# Designing a minibinder for YbeY

The target is endoribonuclease YbeY from Actinomycetota.

Target sequence: MSIEVNNESVVEVDEAALQRLALYALDQLHVHPDAELSIVLVDEAAMEQLHVQWMDEPGPTDVLSFPMDELRPGTDDELTPAGLLGDVVLCPQVAQSQADTAGHSMLDELLLLTAHGILHLLGFDHAEPDEEREMFGLQREILLGFAAEERRRR

Starting minibinder: EHFSFKEFSPETQAKLSVLFQQLEQLLLRFGAAKRAGSSAGIKAELREVRRRMREVKAQWRETKAAD

A model of the two together, with the target as the first chain:
């Protein structure tokens, strides 16, 4: 499993925690161990440019997902084929603002957004109510399971 | 083992900065190309830049292990 984290922002972030969350998430989603993922953290100006180009919407956003091989999650019996999931691009400044509003740490918000971005790379969406329930249900299970694993790792 | 950008040598930081700038430019082009319905060529360039970044980090790790 090749998960690269590149922090090109001015904000210090626990990059290893994001990498561990991503490894946990991909394992829970039955993704092939040789699959590749890129996580990139950028400042607001770079995120705004990407947001405009990707979505035709102004201003920075919290997370963008750039799928490559358009893989889907596997099952207990059959892993996702090896391949390149794509990039999850995060903006720590936007995450900090959202974390303040939500009453948790910036790292907690970045972990949430990373799980969210990974689910998008694997084809989940929340355009319809049933899709929204499934995606956010999986997201919550991943985050809770990761928190439990982190407590045991300590 | 994960290393943050500031932990790399100055030479490795310089190499990674060039590659990251290329990655960012390719992601901008990917966004525009996706909106226009034509992104296949840029995906190959993105794969190569990501591969080069991993290679640069691996070379630094080999040098660090030799010390």

All structures and outcomes here are model predictions, and experiments might show different binding effects.

## The binder's loop and two helices

The first mutant combines His2Gln and Phe30Trp. His2, in the binder's N-terminal loop, touches the target's Val5, Glu15 and Ala16 and hydrogen-bonds to Glu15. Phe30, in the first helix, rests against the target's Trp54 and Phe66. The mutant scores below the starting design. Both new residues keep the old partners, with Gln2 adding the target's Gln19 and Val5 backbone, and Trp30 adding Met68, so the contacts don't explain the drop.

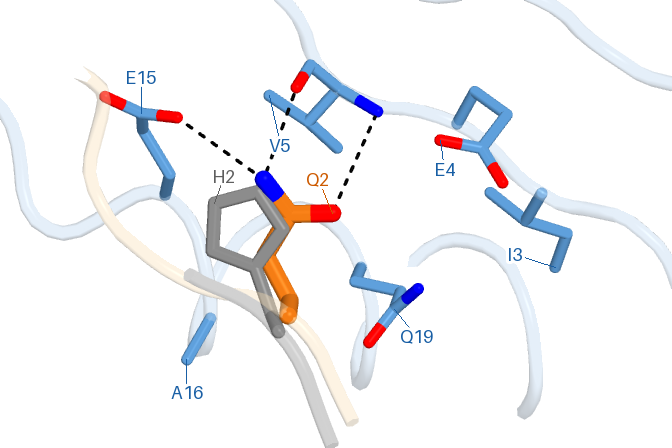
His2Gln near the target's Val5, Glu15, Ala16 and Gln19, with the old side chain gray, the new one orange and target residues blue. These views use one predicted model apiece and draw its polar contacts as dashes; some don't hold up in repeat predictions, and the text doesn't count them.

Arg50Gln and Arg54Gly change the second helix. Arg50 touches the target's Leu84 and forms a salt bridge with Asp87, while Arg54 touches Glu4 and pairs with Glu36. This mutant falls far below the starting design, and the model cannot place it reliably. Losing two positive charges opposite an acidic surface is a likely cause, and glycine may also weaken the helix.

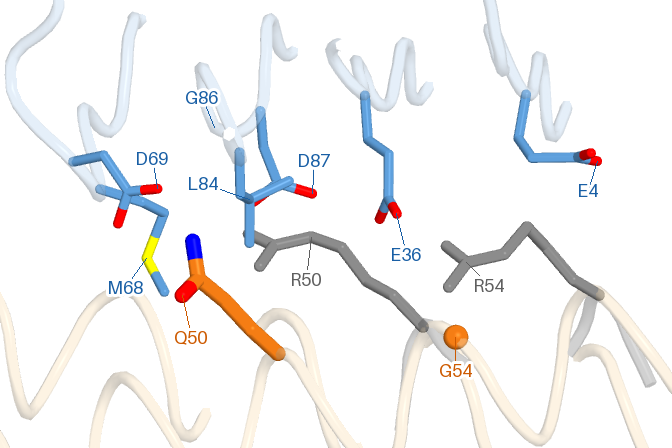
Arg50Gln and Arg54Gly overlaid on the earlier pose, near the target's Glu4, Glu36, Leu84 and Asp87.

Trp60Arg, farther along that helix, replaces a residue with no consistent target contact. It scores below the starting design. Arg60 makes no consistent contact either, so the interface offers little explanation. The tryptophan may help support the binder's own fold.

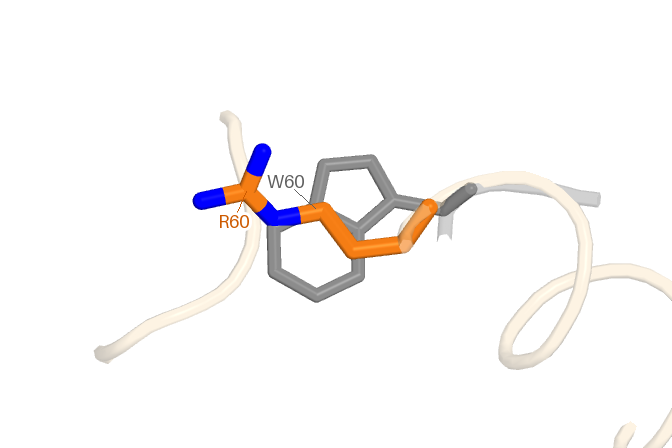
Trp60Arg, with no target residue close enough to be drawn.

## The target's helix around Leu50

Glu24Phe changes a first-helix residue that only grazes the target's Ala46 and Leu50. The mutant scores far above the starting design and becomes the current lead. Phe24 lies against the target's Ala46, Gln49 and Leu50. The ring probably covers a largely nonpolar patch that a charged glutamate suits poorly.

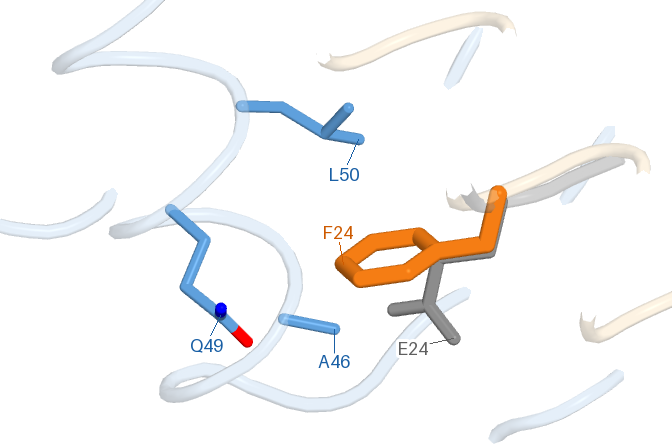
Glu24Phe beside the target's Ala46, Gln49 and Leu50.

One helical turn away, Leu28Ala shortens a side chain that nestles against the target's Gln49, Leu50 and Gln53. The result is far below the current lead. Ala28 hardly reaches those residues, which suggests that this patch needs nonpolar bulk at position 28 too.

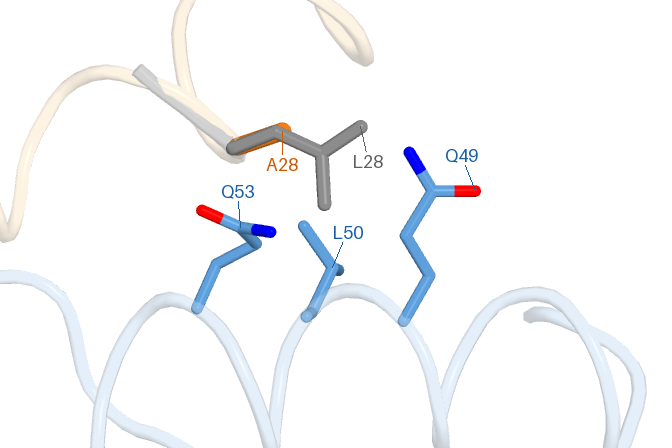
Leu28Ala beside the target's Gln49, Leu50 and Gln53.

## The N-terminal contact and the Met68 loop

His2Asn, made with Phe24 in place, replaces the histidine that touches the target's Val5 and hydrogen-bonds to Glu15. It scores below the current lead. Asn2 gives up both partners and bonds to the target's Gln19. The ring may fit this spot better than an amide does, since the earlier glutamine mutant also slipped despite keeping those contacts.

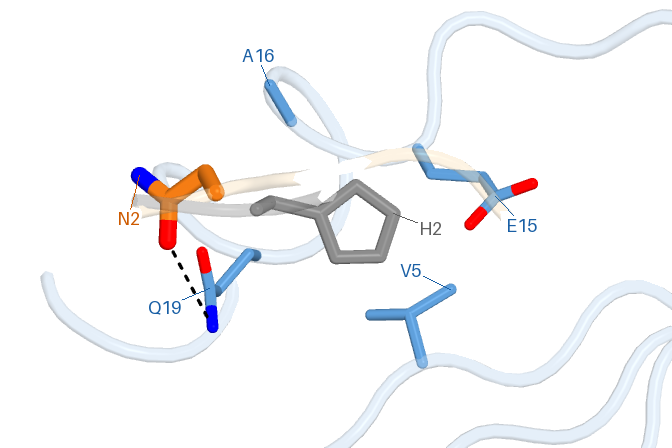
His2Asn near the target's Val5, Glu15, Ala16 and Gln19.

Arg47Val removes a second-helix arginine that forms a salt bridge with the target's Asp69. The mutant comes in below the current lead. Val47 only brushes the target's Leu84, and binder Lys43 loses its bridge to Glu70. A long, positive side chain seems better suited to this acidic loop.

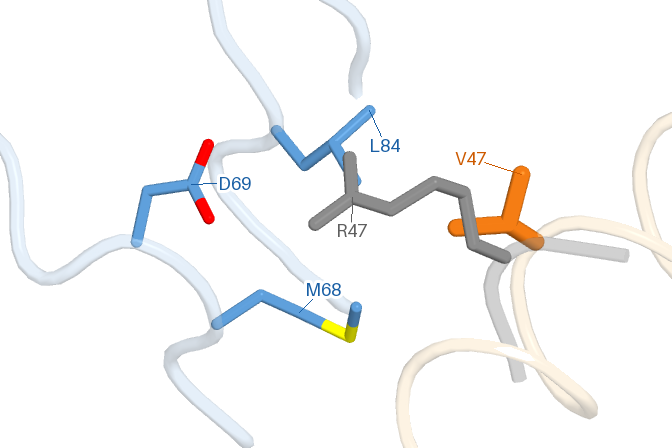
Arg47Val near the target's Met68, Asp69 and Leu84.

His2Phe comes with Leu27Val. His2 contacts the target's Val5 and Glu15, and Leu27, in the first helix, leans on Phe66. Together they score far below the current lead, with no dependable binding pose. Phenylalanine cannot make histidine's hydrogen bond, and valine is shorter than leucine and less favorable in a helix. Either could be responsible.

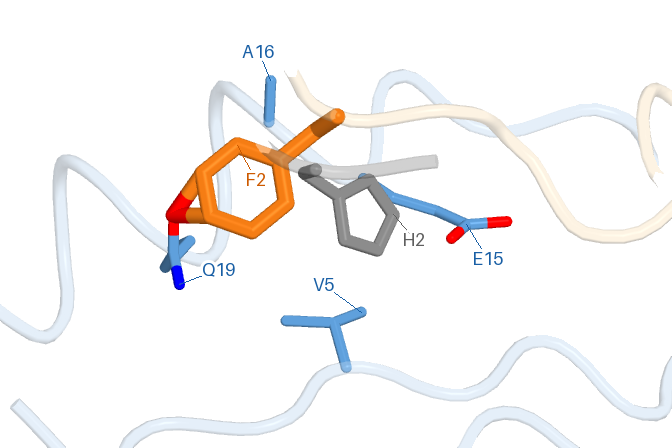
His2Phe near the target's Val5, Glu15, Ala16 and Gln19.

Leu46Glu puts a charge where the second helix touches the target's Met68. This lands far below the current lead. Glu46 finds no lasting partner, the binder shifts, and its His2 loses the target's Val5 and Glu15. A carboxylate probably makes a poor neighbor for methionine, especially with the target's Asp69 and Glu70 next in the chain.

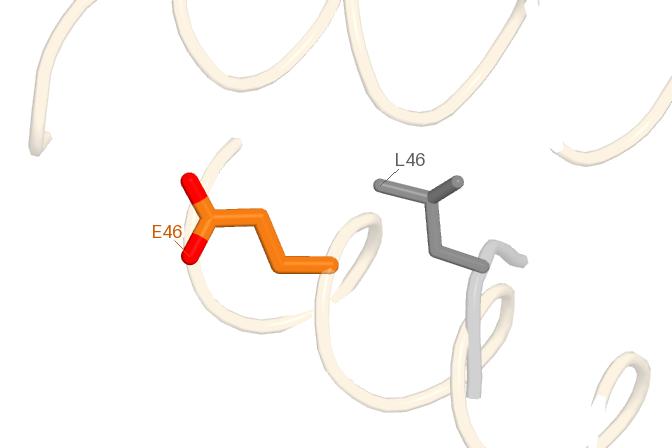
Leu46Glu with the old binder overlaid on the new pose and no target residue close enough to be drawn.

## The target's strands and their borders

Phe20Arg and Phe30Tyr both alter the first helix. Phe20 sits against the target's Glu8 and Val40, and Phe30 against Trp54 and Phe66. The mutant scores about level with the current lead, which stays. Arg20 loses Val40 but forms a salt bridge with Glu8, while Tyr30 keeps its partners and hydrogen-bonds to the target's Pro67 backbone. The polar gains may offset the lost packing.

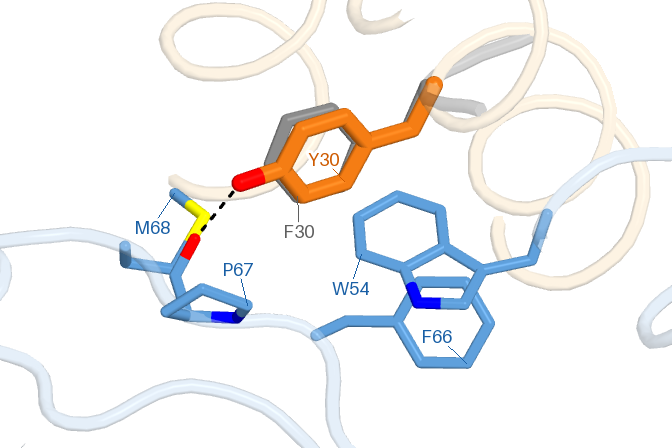
Phe30Tyr beside the target's Trp54, Phe66, Pro67 and Met68.

Ser4Tyr enlarges a binder loop residue that only skims the target's Glu15. It scores far below the current lead, and the pose becomes uncertain. The bulky ring may crowd the target or disturb the loop carrying His2, though no contact confirms this.

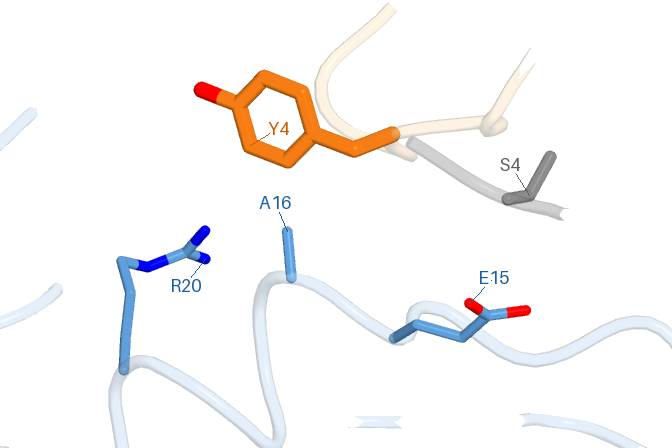
Ser4Tyr overlaid on the earlier pose, near the target's Glu15, Ala16 and Arg20.

Lys43Arg swaps one positive residue for another in the second helix. Lys43 touches the target's Met68, hydrogen-bonds to its backbone and pairs with Glu70. The mutant places below the current lead. Arg43 makes all the same contacts, leaving the difference unexplained.

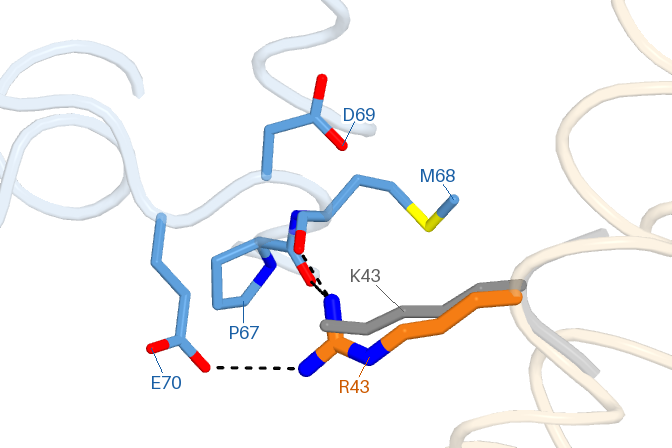
Lys43Arg beside the target's Met68, Asp69 and Glu70.

Phe20Ile and Leu27Phe replace the binder residues that meet the target's Glu8 and Val40, and its Phe66, respectively. The pair scores far below the current lead. Ile20 keeps only Glu8, while Phe27 spreads across the target's Val40, Leu50, Phe66, Asp87 and Val89. Those added contacts could reflect crowding, but the loss at position 20 may matter too.

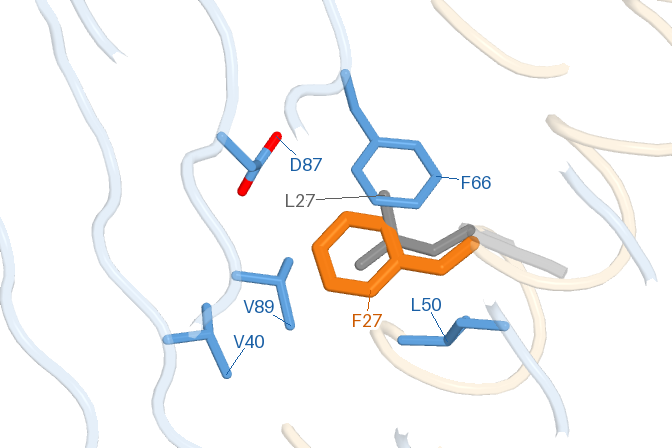
Leu27Phe among the target's Val40, Leu50, Phe66, Asp87 and Val89.

Leu27Ile changes the same partner of the target's Phe66, this time alongside Lys57Glu. Lys57, in the second helix, forms a salt bridge with the target's Glu4 and a hydrogen bond with Asn6. The outcome is far below the current lead, and the model settles on no clear pose. Glu57 would be expected to repel Glu4, and isoleucine's different branching may add to the cost.

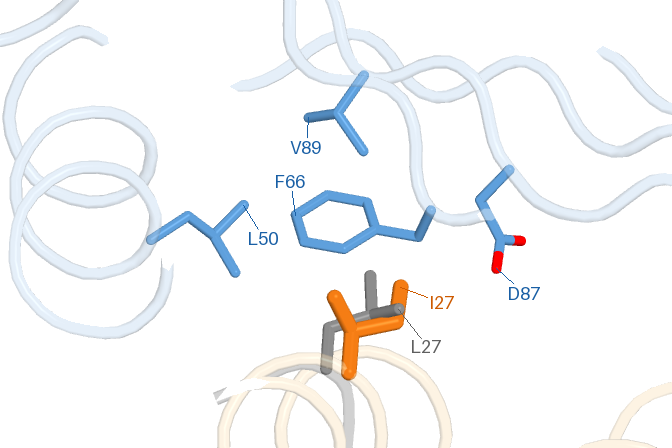
Leu27Ile near the target's Leu50, Phe66, Asp87 and Val89.

Leu23Gln and Arg50Tyr change one residue in each helix. Leu23 makes only glancing contact with the target's Val40 and Asp87, while Arg50 touches Met68 and Leu84 and pairs with Asp87. The mutant scores above the current lead and takes its place. Gln23 hydrogen-bonds to the target's Ser38 and Asp87, and Tyr50 rests against Ser38 and also bonds to Asp87. Neutral hydrogen-bond donors appear to suit these polar strand residues, though neither edit can claim the gain alone.

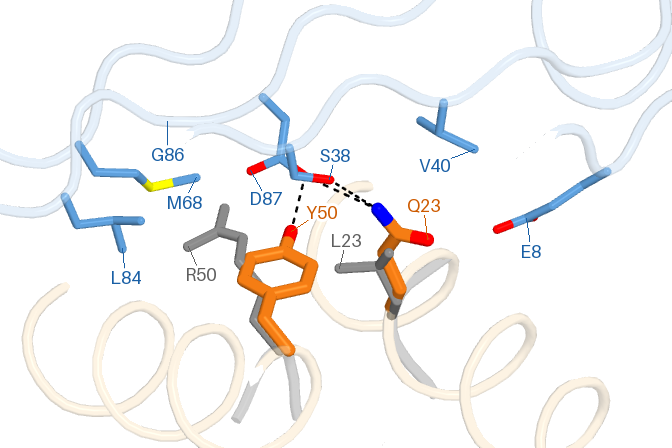
Arg50Tyr and Leu23Gln around the target's Ser38, Val40, Leu84 and Asp87.

With Gln23, Phe24 and Tyr50 carried forward, Phe20Ala and Leu27Ala trim the first helix. Phe20 now touches the target's Asn6 and Glu8, and Leu27 touches Phe66 and Asp87. The mutant drops far below the current lead and cannot be placed with confidence. Two alanines probably leave too little surface against the target.

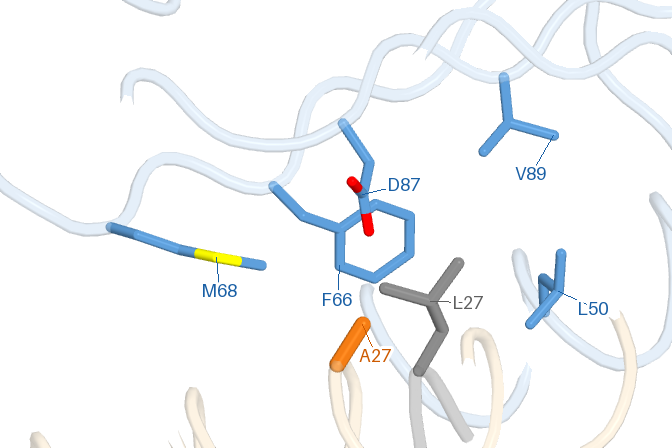
Leu27Ala near the target's Leu50, Phe66, Asp87 and Val89.

Tyr50Arg is paired with Trp60Arg. Tyr50 contacts the target's Ser38 and Asp87, while Trp60 has no regular target partner. This scores below the current lead. Arg50 keeps Ser38 and restores the salt bridge to Asp87, and Arg60 still has no regular partner. Because Trp60Arg was already costly alone, the result cannot establish that tyrosine beats arginine at position 50.

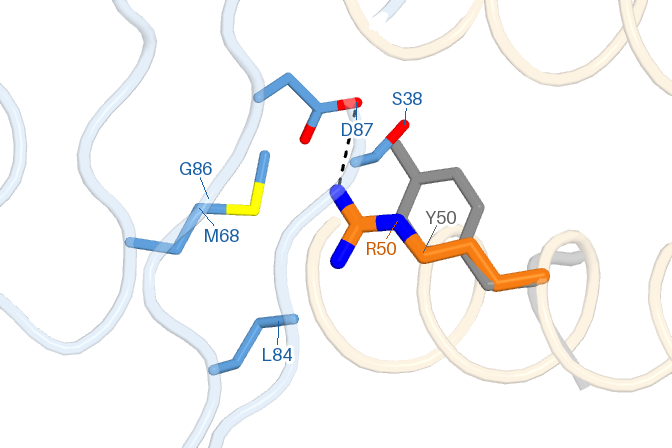
Tyr50Arg near the target's Ser38, Leu84 and Asp87.

Leu27Phe returns on its own, replacing the leucine against the target's Phe66 and Asp87. It ends up below the current lead. Phe27 adds the target's Leu50 and Val89, but binder Gln23 loses its hydrogen bonds to Ser38 and Asp87. The larger ring seems to gain contacts at its neighbor's expense, consistent with a site that fits leucine closely.

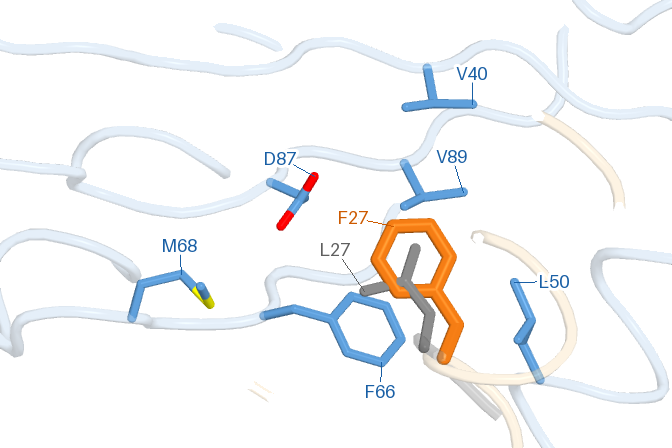
Leu27Phe among the target's Leu50, Phe66, Asp87 and Val89.

## The whole interface

The best design carries Leu23Gln, Glu24Phe and Arg50Tyr. It scores far above the starting design, and its interface is predicted with confidence.

Final minibinder: EHFSFKEFSPETQAKLSVLFQQQFQLLLRFGAAKRAGSSAGIKAELREVYRRMREVKAQWRETKAAD

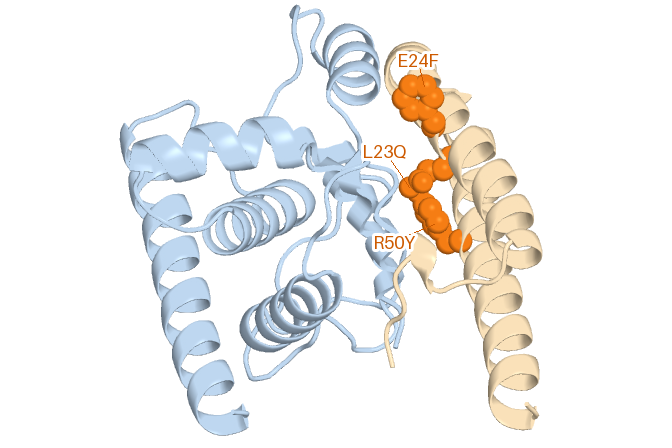
The final complex, with the target pale blue, the binder pale orange and the side chains that differ from the start shown as orange spheres.

The predictions favor substantial nonpolar side chains at binder positions 24 and 28, where phenylalanine and leucine cover the target's helix around Leu50. They also favor binder Leu27 against the target's Phe66, and Leu46 against Met68. Binder positions 20 and 30 work with phenylalanine and tolerate arginine and tyrosine, respectively, when changed together.

On the polar surface, the model prefers binder Gln23 and Tyr50 as a pair facing the target's Ser38 and Asp87. Binder Lys43, Arg47, Arg54 and Lys57 supply positive charge opposite the target's acidic residues, although the last two were changed only alongside other edits. In the binder's loop, histidine is favored at position 2 and small serine over tyrosine at position 4.

The predictions argue against shrinking the nonpolar anchors, enlarging Leu27, placing negative charge near the target's acidic residues, or trading Trp60 for arginine. Extra contacts help only some designs, and Phe27 suggests they can cost more than they bring when a neighbor's hydrogen bonds are lost.